Antibody Fv variants against a Pseudonocardia DUF3024 domain-containing protein

Target, a DUF3024 domain-containing protein from Pseudonocardia: MPMPKEYQPLLSRWCAERVPEQARGSLQVAYTIHGDEITIVERRPPTYPELNSAWSATPVARLRYNAPEKGLWRIYLPTGGDEPGWKRYDHSPASTLEPLLDEIAADPTSIFWG

Starting Fv: VH: QVQLQESGPGLVKPSETLSLTCTVSGFSVAAFVLHWVRQAPGKGLEWLGVIRRSGSTSYNTPFTSRLTISVDTSKNQFSLKLSSVTAADTAVYYCARGVHSGMGHWGQGTLVTVSS VL: EIVLTQSPDFQSVTPKEKVTITCRASQSVYFLLHWYQQKPDQSPKLLIKHASQLMSGIPSRFSGSGSGTDFTLTINSLEAEDAATYYCQQLFQLPLTFGQGTKLEIK

Predicted starting complex, target first:
Amino acid sequence: MPMPKEYQPLLSRWCAERVPEQARGSLQVAYTIHGDEITIVERRPPTYPELNSAWSATPVARLRYNAPEKGLWRIYLPTGGDEPGWKRYDHSPASTLEPLLDEIAADPTSIFWG
Amino acid sequence: QVQLQESGPGLVKPSETLSLTCTVSGFSVAAFVLHWVRQAPGKGLEWLGVIRRSGSTSYNTPFTSRLTISVDTSKNQFSLKLSSVTAADTAVYYCARGVHSGMGHWGQGTLVTVSS
Amino acid sequence: EIVLTQSPDFQSVTPKEKVTITCRASQSVYFLLHWYQQKPDQSPKLLIKHASQLMSGIPSRFSGSGSGTDFTLTINSLEAEDAATYYCQQLFQLPLTFGQGTKLEIK
């Protein structure tokens, strides 16, 4: 099921708000969409730009549609474990998108951002 | 290239305030989550607290009334103040940079002795 | 708060042998556990994140496993440079807590 187009400006604003003004030259927060998944990534410049000019893209969180009932998502954490590198974040129930973005931003357990 | 270095007095008298600064290079303090951890001589690691990019802080429970962590982006430094110290606060103090579920870069540590 | 109990506290080990260190949490931390190595007079070094993910530059002889309350750090063929104290740390809830440490020495 394709993602509703109205989520793209929401995600773009939310990602921009994650970056303090003082950090804008050395930090980006971005998202990618693949099917029913939104992946939040943190991008940082290369340490040796003369050897590699590409910014990194490190996964922070993933949101997946939880069911065909539409509008309900869940948060997943990057792991590298026995699932395809993602495990469910159990501190939040399934919800619409905006409360889950608020949870990631607040990071009440300091697990998403460090 | 990424470096963190703790600095401050090595000796503090009981009841006074322990004050440390972490000076960093190779990254901006504004772009990372920053931690303080300590280790009493011959003992294990104890997490003290964190300051987030937003400026919000969280402190380990025994320290909530005595600990302040702050950041100075213009100097590219972050700091720890621990008030009303006792001999139990004698430890090596580490600053650390947090990235995604971990403290991946640490300062060398500085020993602070609390002695009358 | 979550207490992490490591076992053993101390182990003297012959080079090239397999070493196993355990960490038990007082409640489930799911997969949210890290392992650090601290050599004498050095700062801790992050070895393994999220129970099983080796950090870049860490030798493949190190591995981690477990979830929930029981976690294991394994060194498959011990090298002399692996003499250190090893700590587990949970990230499931604040305050962040460390295990008491396991000191490895080389015979």
């Amino acid at each position: 099921m394709p993602m509703p187009k109205e989520y793209q400006p929401l995600l773009s604003r939310w990602c921009a708000e994650r970056v303090p003004e003082q950090a804008r030259g050395s930090l980006q927060v971005a998202y990618t969409i693949h099917g029913d998944e939104i992946t939040i990534v943190e991008r940082r410049p290369p340490t040796y730009p003369e050897l590699n000019s590409a910014w990194s893209a490190t996964p922070v969180a993933r949101l997946r549609y939880n069911a065909p009932e539409k509008g309900l998502w869940r948060i997943y954490l990057p792991t590298g474990g026995d699932e395809p590198g993602w495990k469910r974040y159990d501190h939040s129930p399934a919800s619409t998108l905006e409360p889950l973005l608020d949870e990631i931003a607040a990071d009440p357990t300091s697990i998403f951002w460090g | 290239q990424v470096q963190l270095q703790e600095s401050g007095p090595g000796l503090v008298k009981p009841s006074e305030t322990l004050s440390l600064t972490c000076t960093v290079s190779g990254f901006s303090v504004a772009a990372f989550v920053l931690h303080w951890v300590r280790q009493a001589p011959g003992k294990g690691l104890e997490w003290l607290g964190v300051i987030r990019r937003s400026g919000s802080t969280s402190y380990n429970t025994p320290f909530t009334s005595r600990l302040t962590i702050s950041v100075d982006t213009s100097k590219n430094q972050f700091s720890l103040k621990l008030s009303s110290v006792t001999a139990a606060d004698t430890a090596v103090y580490y600053c650390a940079r947090g990235v995604h579920s971990g403290m991946g870069h640490w300062g060398q540590g500085t020993l602070v002795t609390v002695s009358s | 708060e979550i207490v992490l109990t490591q076992s053993p506290d101390f182990q003297s080990v012959t080079p090239k042998e397999k070493v196993t260190i355990t960490c038990r949490a007082s409640q489930s931390v799911y997969f949210l556990l890290h392992w650090y190595q601290q050599k004498p007079d050095q700062s801790p070094k992050l070895l393994i994140k999220h129970a099983s993910q080796l950090m870049s530059g860490i030798p493949s002889r190190f591995s981690g496993s477990g979830s929930g309350t029981d976690f294991t750090l394994t060194i498959n063929s011990l090298e002399a440079e692996d003499a250190a104290t090893y700590y587990c740390q949970q990230l499931f809830q604040l305050p962040l807590t460390f295990g008491q440490g396991t000191k490895l020495e080389i015979k």

Antibody residues are marked HC (heavy chain) or LC (light chain) and numbered sequentially along each chain; unmarked residues belong to the target. All structures and outcomes here were predicted by a model, and none was checked by experiment.

The site combined strand residues with loops, including the target's C-terminal stretch. The starting heavy chain met W113, G114, the charged pair E42 and R44, and the region from P20 to L27. The light chain covered L77 to G80, K87, D90, H91, T109 and I111. Each design was compared with the parent sequence, meaning the best one up to that point.

The first design made HC V33H, replacing a CDR-H1 valine that rested against W113 and G114. It was expected to be a much weaker binder. The model could not place the antibody reliably, possibly because a larger, polar ring did not fit beside the tryptophan.

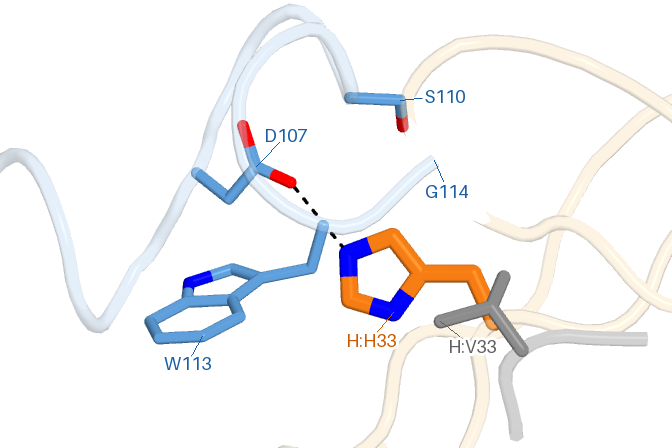
HC V33H near D107, S110, W113 and G114, with the old side chain gray, the new one orange and target residues blue. Throughout, dashed lines are the polar contacts of just the one model drawn; a bond that most other predictions lack is treated as absent in the text.

LC Y30V+F31M changed two CDR-L1 aromatics, the tyrosine lying against D90 and the phenylalanine against L77, T79 and K87. The pair was predicted to be very damaging, and no dependable complex emerged. Losing both rings may have removed too much contact surface, though neither change was tested alone.

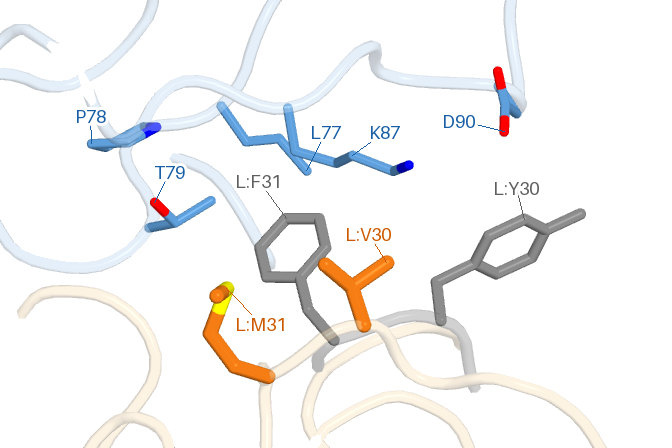
LC Y30V+F31M with target L77, T79, K87 and D90.

In HC S28N+R52L+R53G, the original serine had only grazed S26, while HC R52 hydrogen-bonded to S110. HC R53 had formed a salt bridge with E42 and lain along P20, L27 and W113, close to the like-charged R44. By the model, this design was far less likely to bind. Its placement was uncertain, and the loss of the arginines' contacts was a plausible cause.

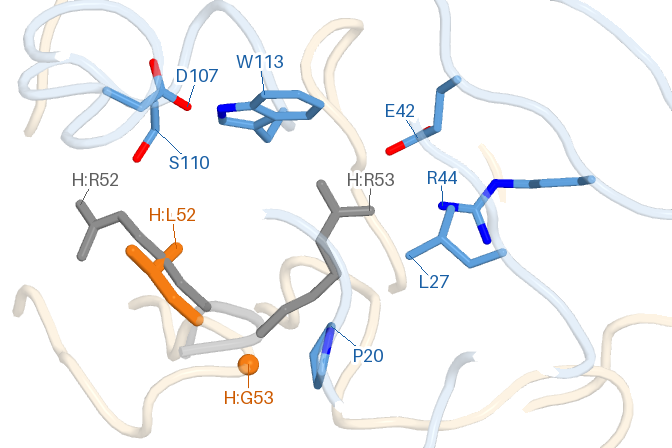
HC R52L+R53G laid onto the parent sequence's pose, with target L27, E42, R44, S110 and W113.

HC V99R+S101Y enlarged two CDR-H3 residues that both lightly touched G114, the serine also reaching I111. A weaker binder was expected, with no well-defined docking position. There may have been too little room for two large side chains near the target's C-terminus.

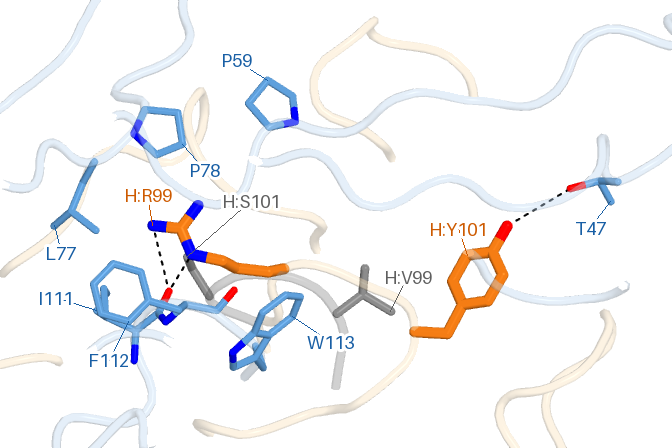
HC V99R+S101Y among target L77, I111, F112 and W113.

LC L32V shortened a CDR-L1 leucine that sat against L77 and I111. The change was predicted to be severely damaging and left the binding geometry unresolved. Valine is also hydrophobic, but it branches nearer the backbone and perhaps could not span those two residues.

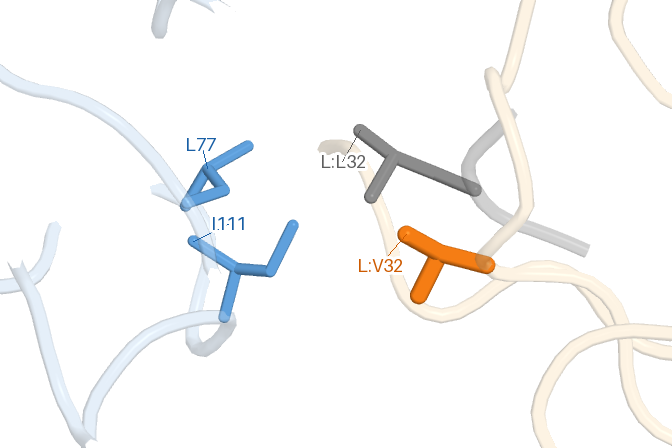
LC L32V beside target L77 and I111.

HC V33L was combined with LC Y30L+S52K. The valine had contacted W113 and G114, the tyrosine D90, and the serine, marginally, G81. The model made binding much less likely and offered no trustworthy arrangement. Crowding at HC 33 would agree with the histidine result, but the light-chain changes could also have contributed.

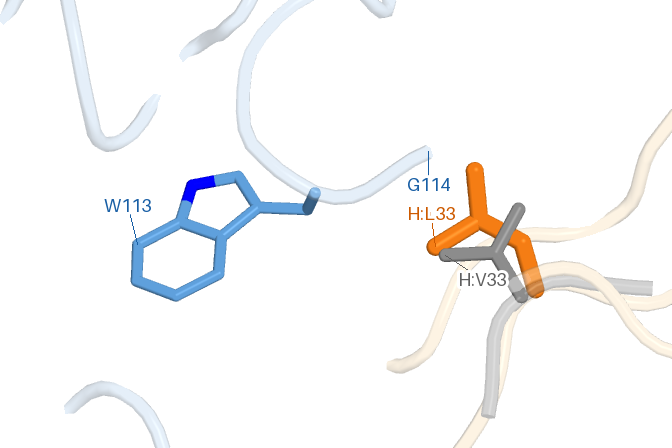
HC V33L beside target W113 and G114.

LC L91Q, still on the starting sequence, replaced a CDR-L3 leucine that only skimmed T109 and I111. It was predicted to be advantageous, and this design became the parent sequence. The glutamine hydrogen-bonded to the S110 backbone and settled against I111, while framework residue HC T73 gained contact with Q22. An amide probably suited this spot because it could pair with exposed loop backbone, as leucine's side chain cannot.

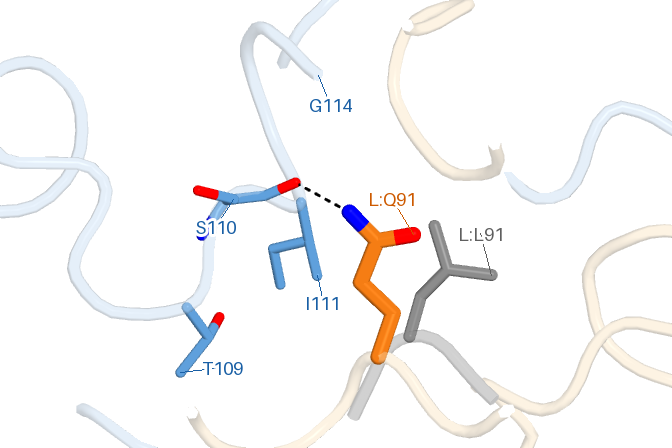
LC L91Q with target T109, S110, I111 and G114.

LC Y30N+F31L revisited the tyrosine beside D90 and the phenylalanine over L77, T79 and K87. The pair was predicted to be tolerated, with no clear gain, and was not kept. The asparagine hydrogen-bonded to D90, while the leucine retained only K87. The new bond may have offset lost packing. Both rings were thus dispensable here, although the residues and the parent sequence differed from those in LC Y30V+F31M.

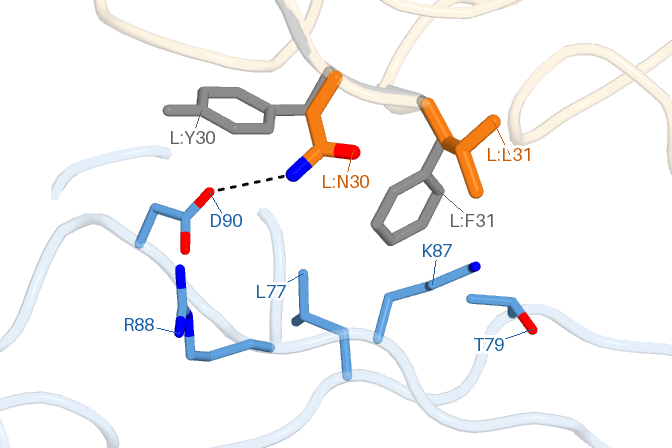
LC Y30N+F31L with target L77, T79, K87 and D90.

LC F92N replaced a CDR-L3 phenylalanine that leaned on target H91 and hydrogen-bonded to it through its own backbone. The design was expected to be a stronger binder and was carried forward. Asparagine kept the backbone bond and added a side-chain bond to H91, suggesting that the histidine was better served by a polar partner than by a ring.

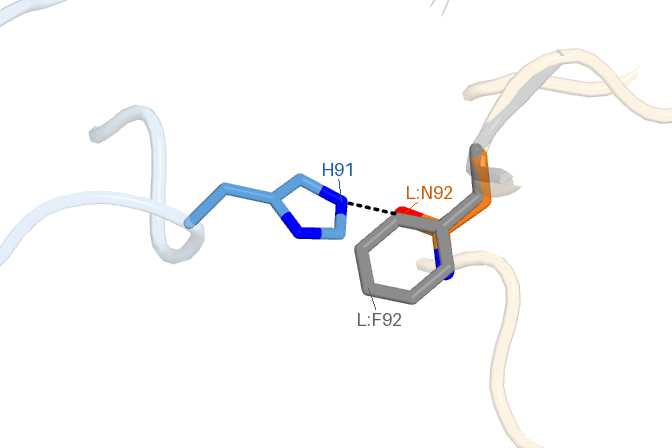
LC F92N beside target H91.

HC S28L+F32Y changed a CDR-H1 serine with no lasting target contact and a phenylalanine that lay against R44. By the model, binding became more likely, so both changes entered the parent sequence. The tyrosine kept that packing and added a hydrogen bond to R44, while the leucine brushed Q22 and S26. The added hydroxyl offered a reasonable explanation, but its effect was not separated from the leucine's.

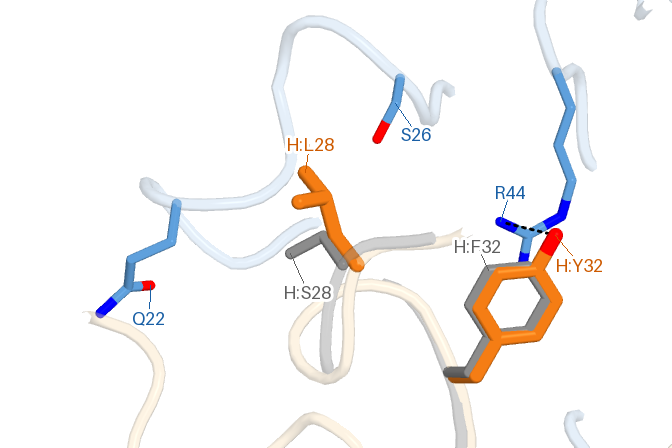
HC S28L+F32Y with target Q22, S26 and R44.

HC V50N was paired with LC L32M. The valine had just reached S110, and the leucine by now touched L77 and I111 only lightly. The combination was predicted to be damaging. The asparagine bonded to S110 and the methionine packed against I111, but HC R52 and HC H100 lost their bonds to the D107 and F112 backbones, and HC S101 lost its packing with I111. These losses apparently outweighed the gains, which included new contacts from HC H100 and LC Y30.

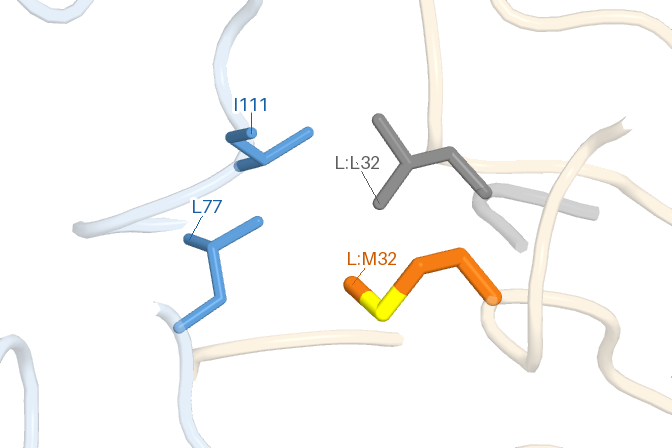
LC L32M beside target L77 and I111.

HC V33N put a polar residue of similar size in place of the valine against W113 and G114. This design was expected to be a weaker binder. Asparagine kept both contacts, but HC R53 no longer packed against P20, nor LC Q91 against I111. With the histidine and leucine variants, this suggested a preference for a side chain both small and nonpolar.

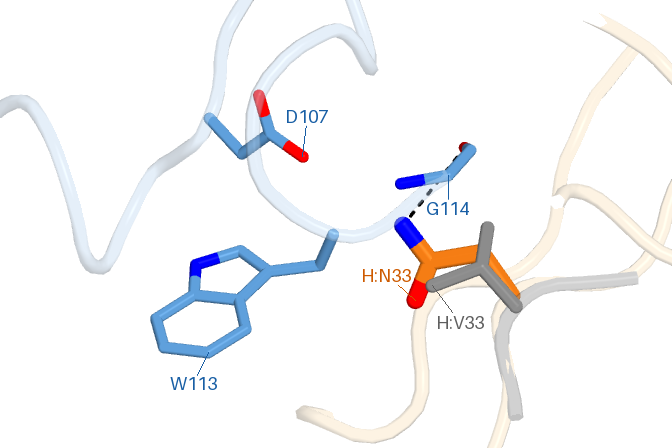
HC V33N with target D107, W113 and G114.

HC R53P with LC Q91L replaced the arginine that engaged E42, P20, L27 and W113, and the glutamine that engaged S110 and I111. The model found the design far less likely to bind and settled on no convincing complex. Restoring leucine undid an earlier gain, while proline removed the charge needed for the salt bridge and may have distorted CDR-H2.

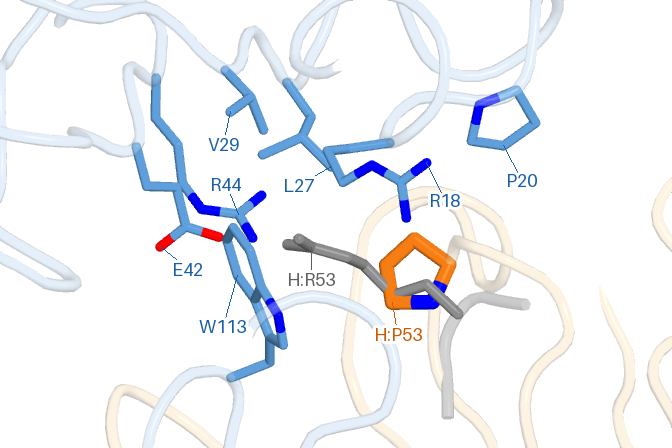
HC R53P among target P20, L27, E42, R44 and W113.

HC Y32Q came with LC L32W+H50E. The tyrosine had bonded to and rested on R44, the leucine had brushed L77 and I111, and the histidine had bonded to the P78 backbone. Together the changes were predicted to be highly damaging. Without a reliable structure the cause remained open; the lost ring, the bulky tryptophan and the new negative charge were all candidates.

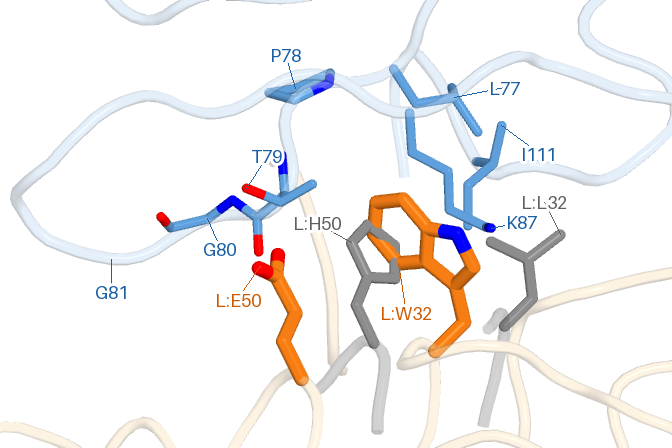
LC L32W+H50E with target L77, P78, T79 and I111.

HC A30S+H100S changed an alanine against Q22 and a CDR-H3 histidine that lay on E42 and hydrogen-bonded to both it and the F112 backbone. The expected result was a weaker binder. HC S30 made only glancing contact with P20, Q22 and A23, HC S100 formed just a main-chain bond to G114, and HC S101 lost its packing with I111. Serine was probably too short to stand in for the histidine, though the alanine change may also have mattered.

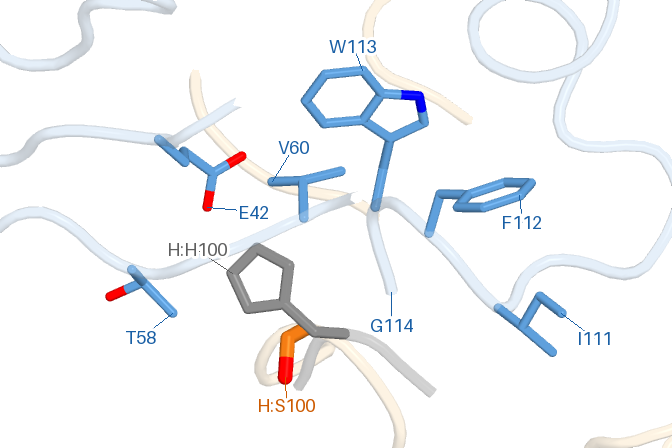
HC H100S with target E42, T58, F112 and G114.

HC Y32F+R52W with LC Q53L altered the tyrosine bonded to R44, the arginine now bonded to the D107 backbone, and a glutamine against G80. The design was expected to be a much weaker binder. Phenylalanine lost the R44 hydrogen bond but kept the packing, leucine still met G80, and tryptophan bonded to D107 and lay against it and S110. HC H100 and LC Q91 even gained interactions, so the contacts did not explain so large a drop. Removing a positive charge near acidic D107 may have contributed.

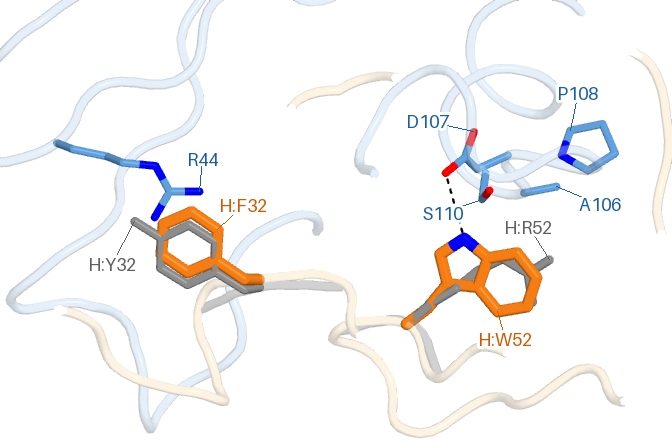
HC Y32F+R52W with target R44, D107 and S110.

HC V99A with LC Y30S+Q93S shrank three residues that had only faint contact with G114, D90 and T109, respectively. The set was predicted to be advantageous and was kept. The serines remained marginal and the alanine had no stable contact. Nearby, however, HC Y32 reached G114, HC V33 formed a main-chain bond with G114, and HC H100 met W113, while HC H35 lost its bond to G114. Smaller side chains may have let the target's C-terminus settle differently, but no single change could be credited.

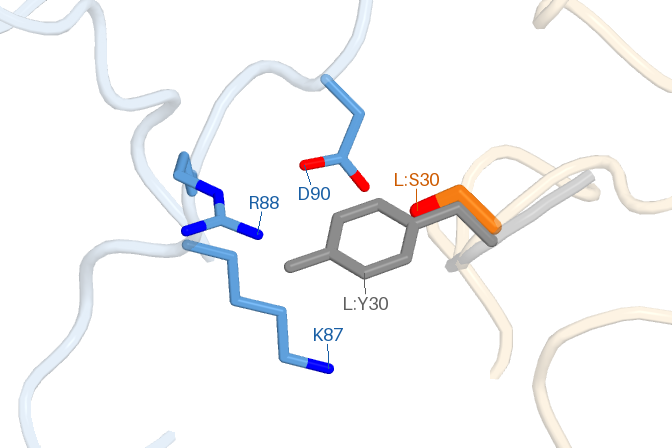
LC Y30S with target K87, R88 and D90.

That design was the best overall and was expected to be a far stronger binder than the start, with a confidently modelled interface. It carried HC S28L+F32Y+V99A and LC Y30S+L91Q+F92N+Q93S.

Final Fv: VH: QVQLQESGPGLVKPSETLSLTCTVSGFLVAAYVLHWVRQAPGKGLEWLGVIRRSGSTSYNTPFTSRLTISVDTSKNQFSLKLSSVTAADTAVYYCARGAHSGMGHWGQGTLVTVSS VL: EIVLTQSPDFQSVTPKEKVTITCRASQSVSFLLHWYQQKPDQSPKLLIKHASQLMSGIPSRFSGSGSGTDFTLTINSLEAEDAATYYCQQQNSLPLTFGQGTKLEIK

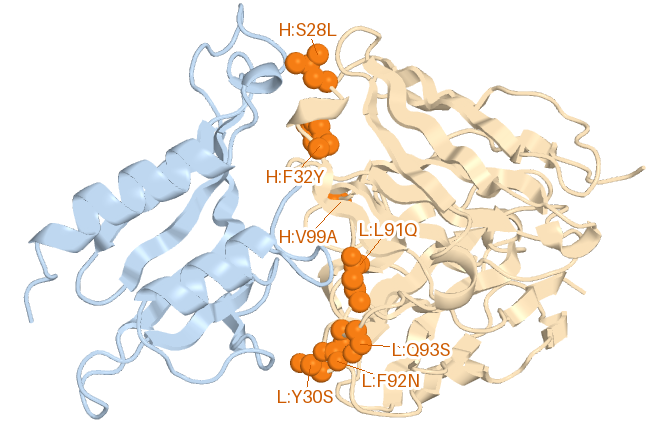
The whole final complex, with the target pale blue, the antibody pale orange and side chains that differ from the start as orange spheres.

The predictions favored a close fit around the target's C-terminal stretch. That meant a small, nonpolar valine at HC 33 against W113 and G114, and a histidine at HC 100 reaching E42 and F112 to G114. The best design also had arginine at HC 52 for the A106 to P108 backbone, arginine at HC 53 for E42 and W113, and tyrosine at HC 32 for R44. Apart from HC 33, these preferences rested on combined changes.

On the light chain, single changes supported amides in CDR-L3, with glutamine at LC 91 for the backbone around S110 and asparagine at LC 92 for H91. They also favored leucine over valine at LC 32. Phenylalanine at LC 31 covered L77, T79 and K87, although leucine was tolerated there alongside LC N30, and small polar residues were acceptable at LC 30 and LC 93.

The model disfavored larger or polar residues at HC 33, as well as designs that replaced LC L32, removed either CDR-H2 arginine, shortened HC H100 or put bulky residues at HC 99 and HC 101 together. Extra contacts alone did not ensure better predicted binding, so any new hydrogen bond should be weighed against what shifts elsewhere in the interface.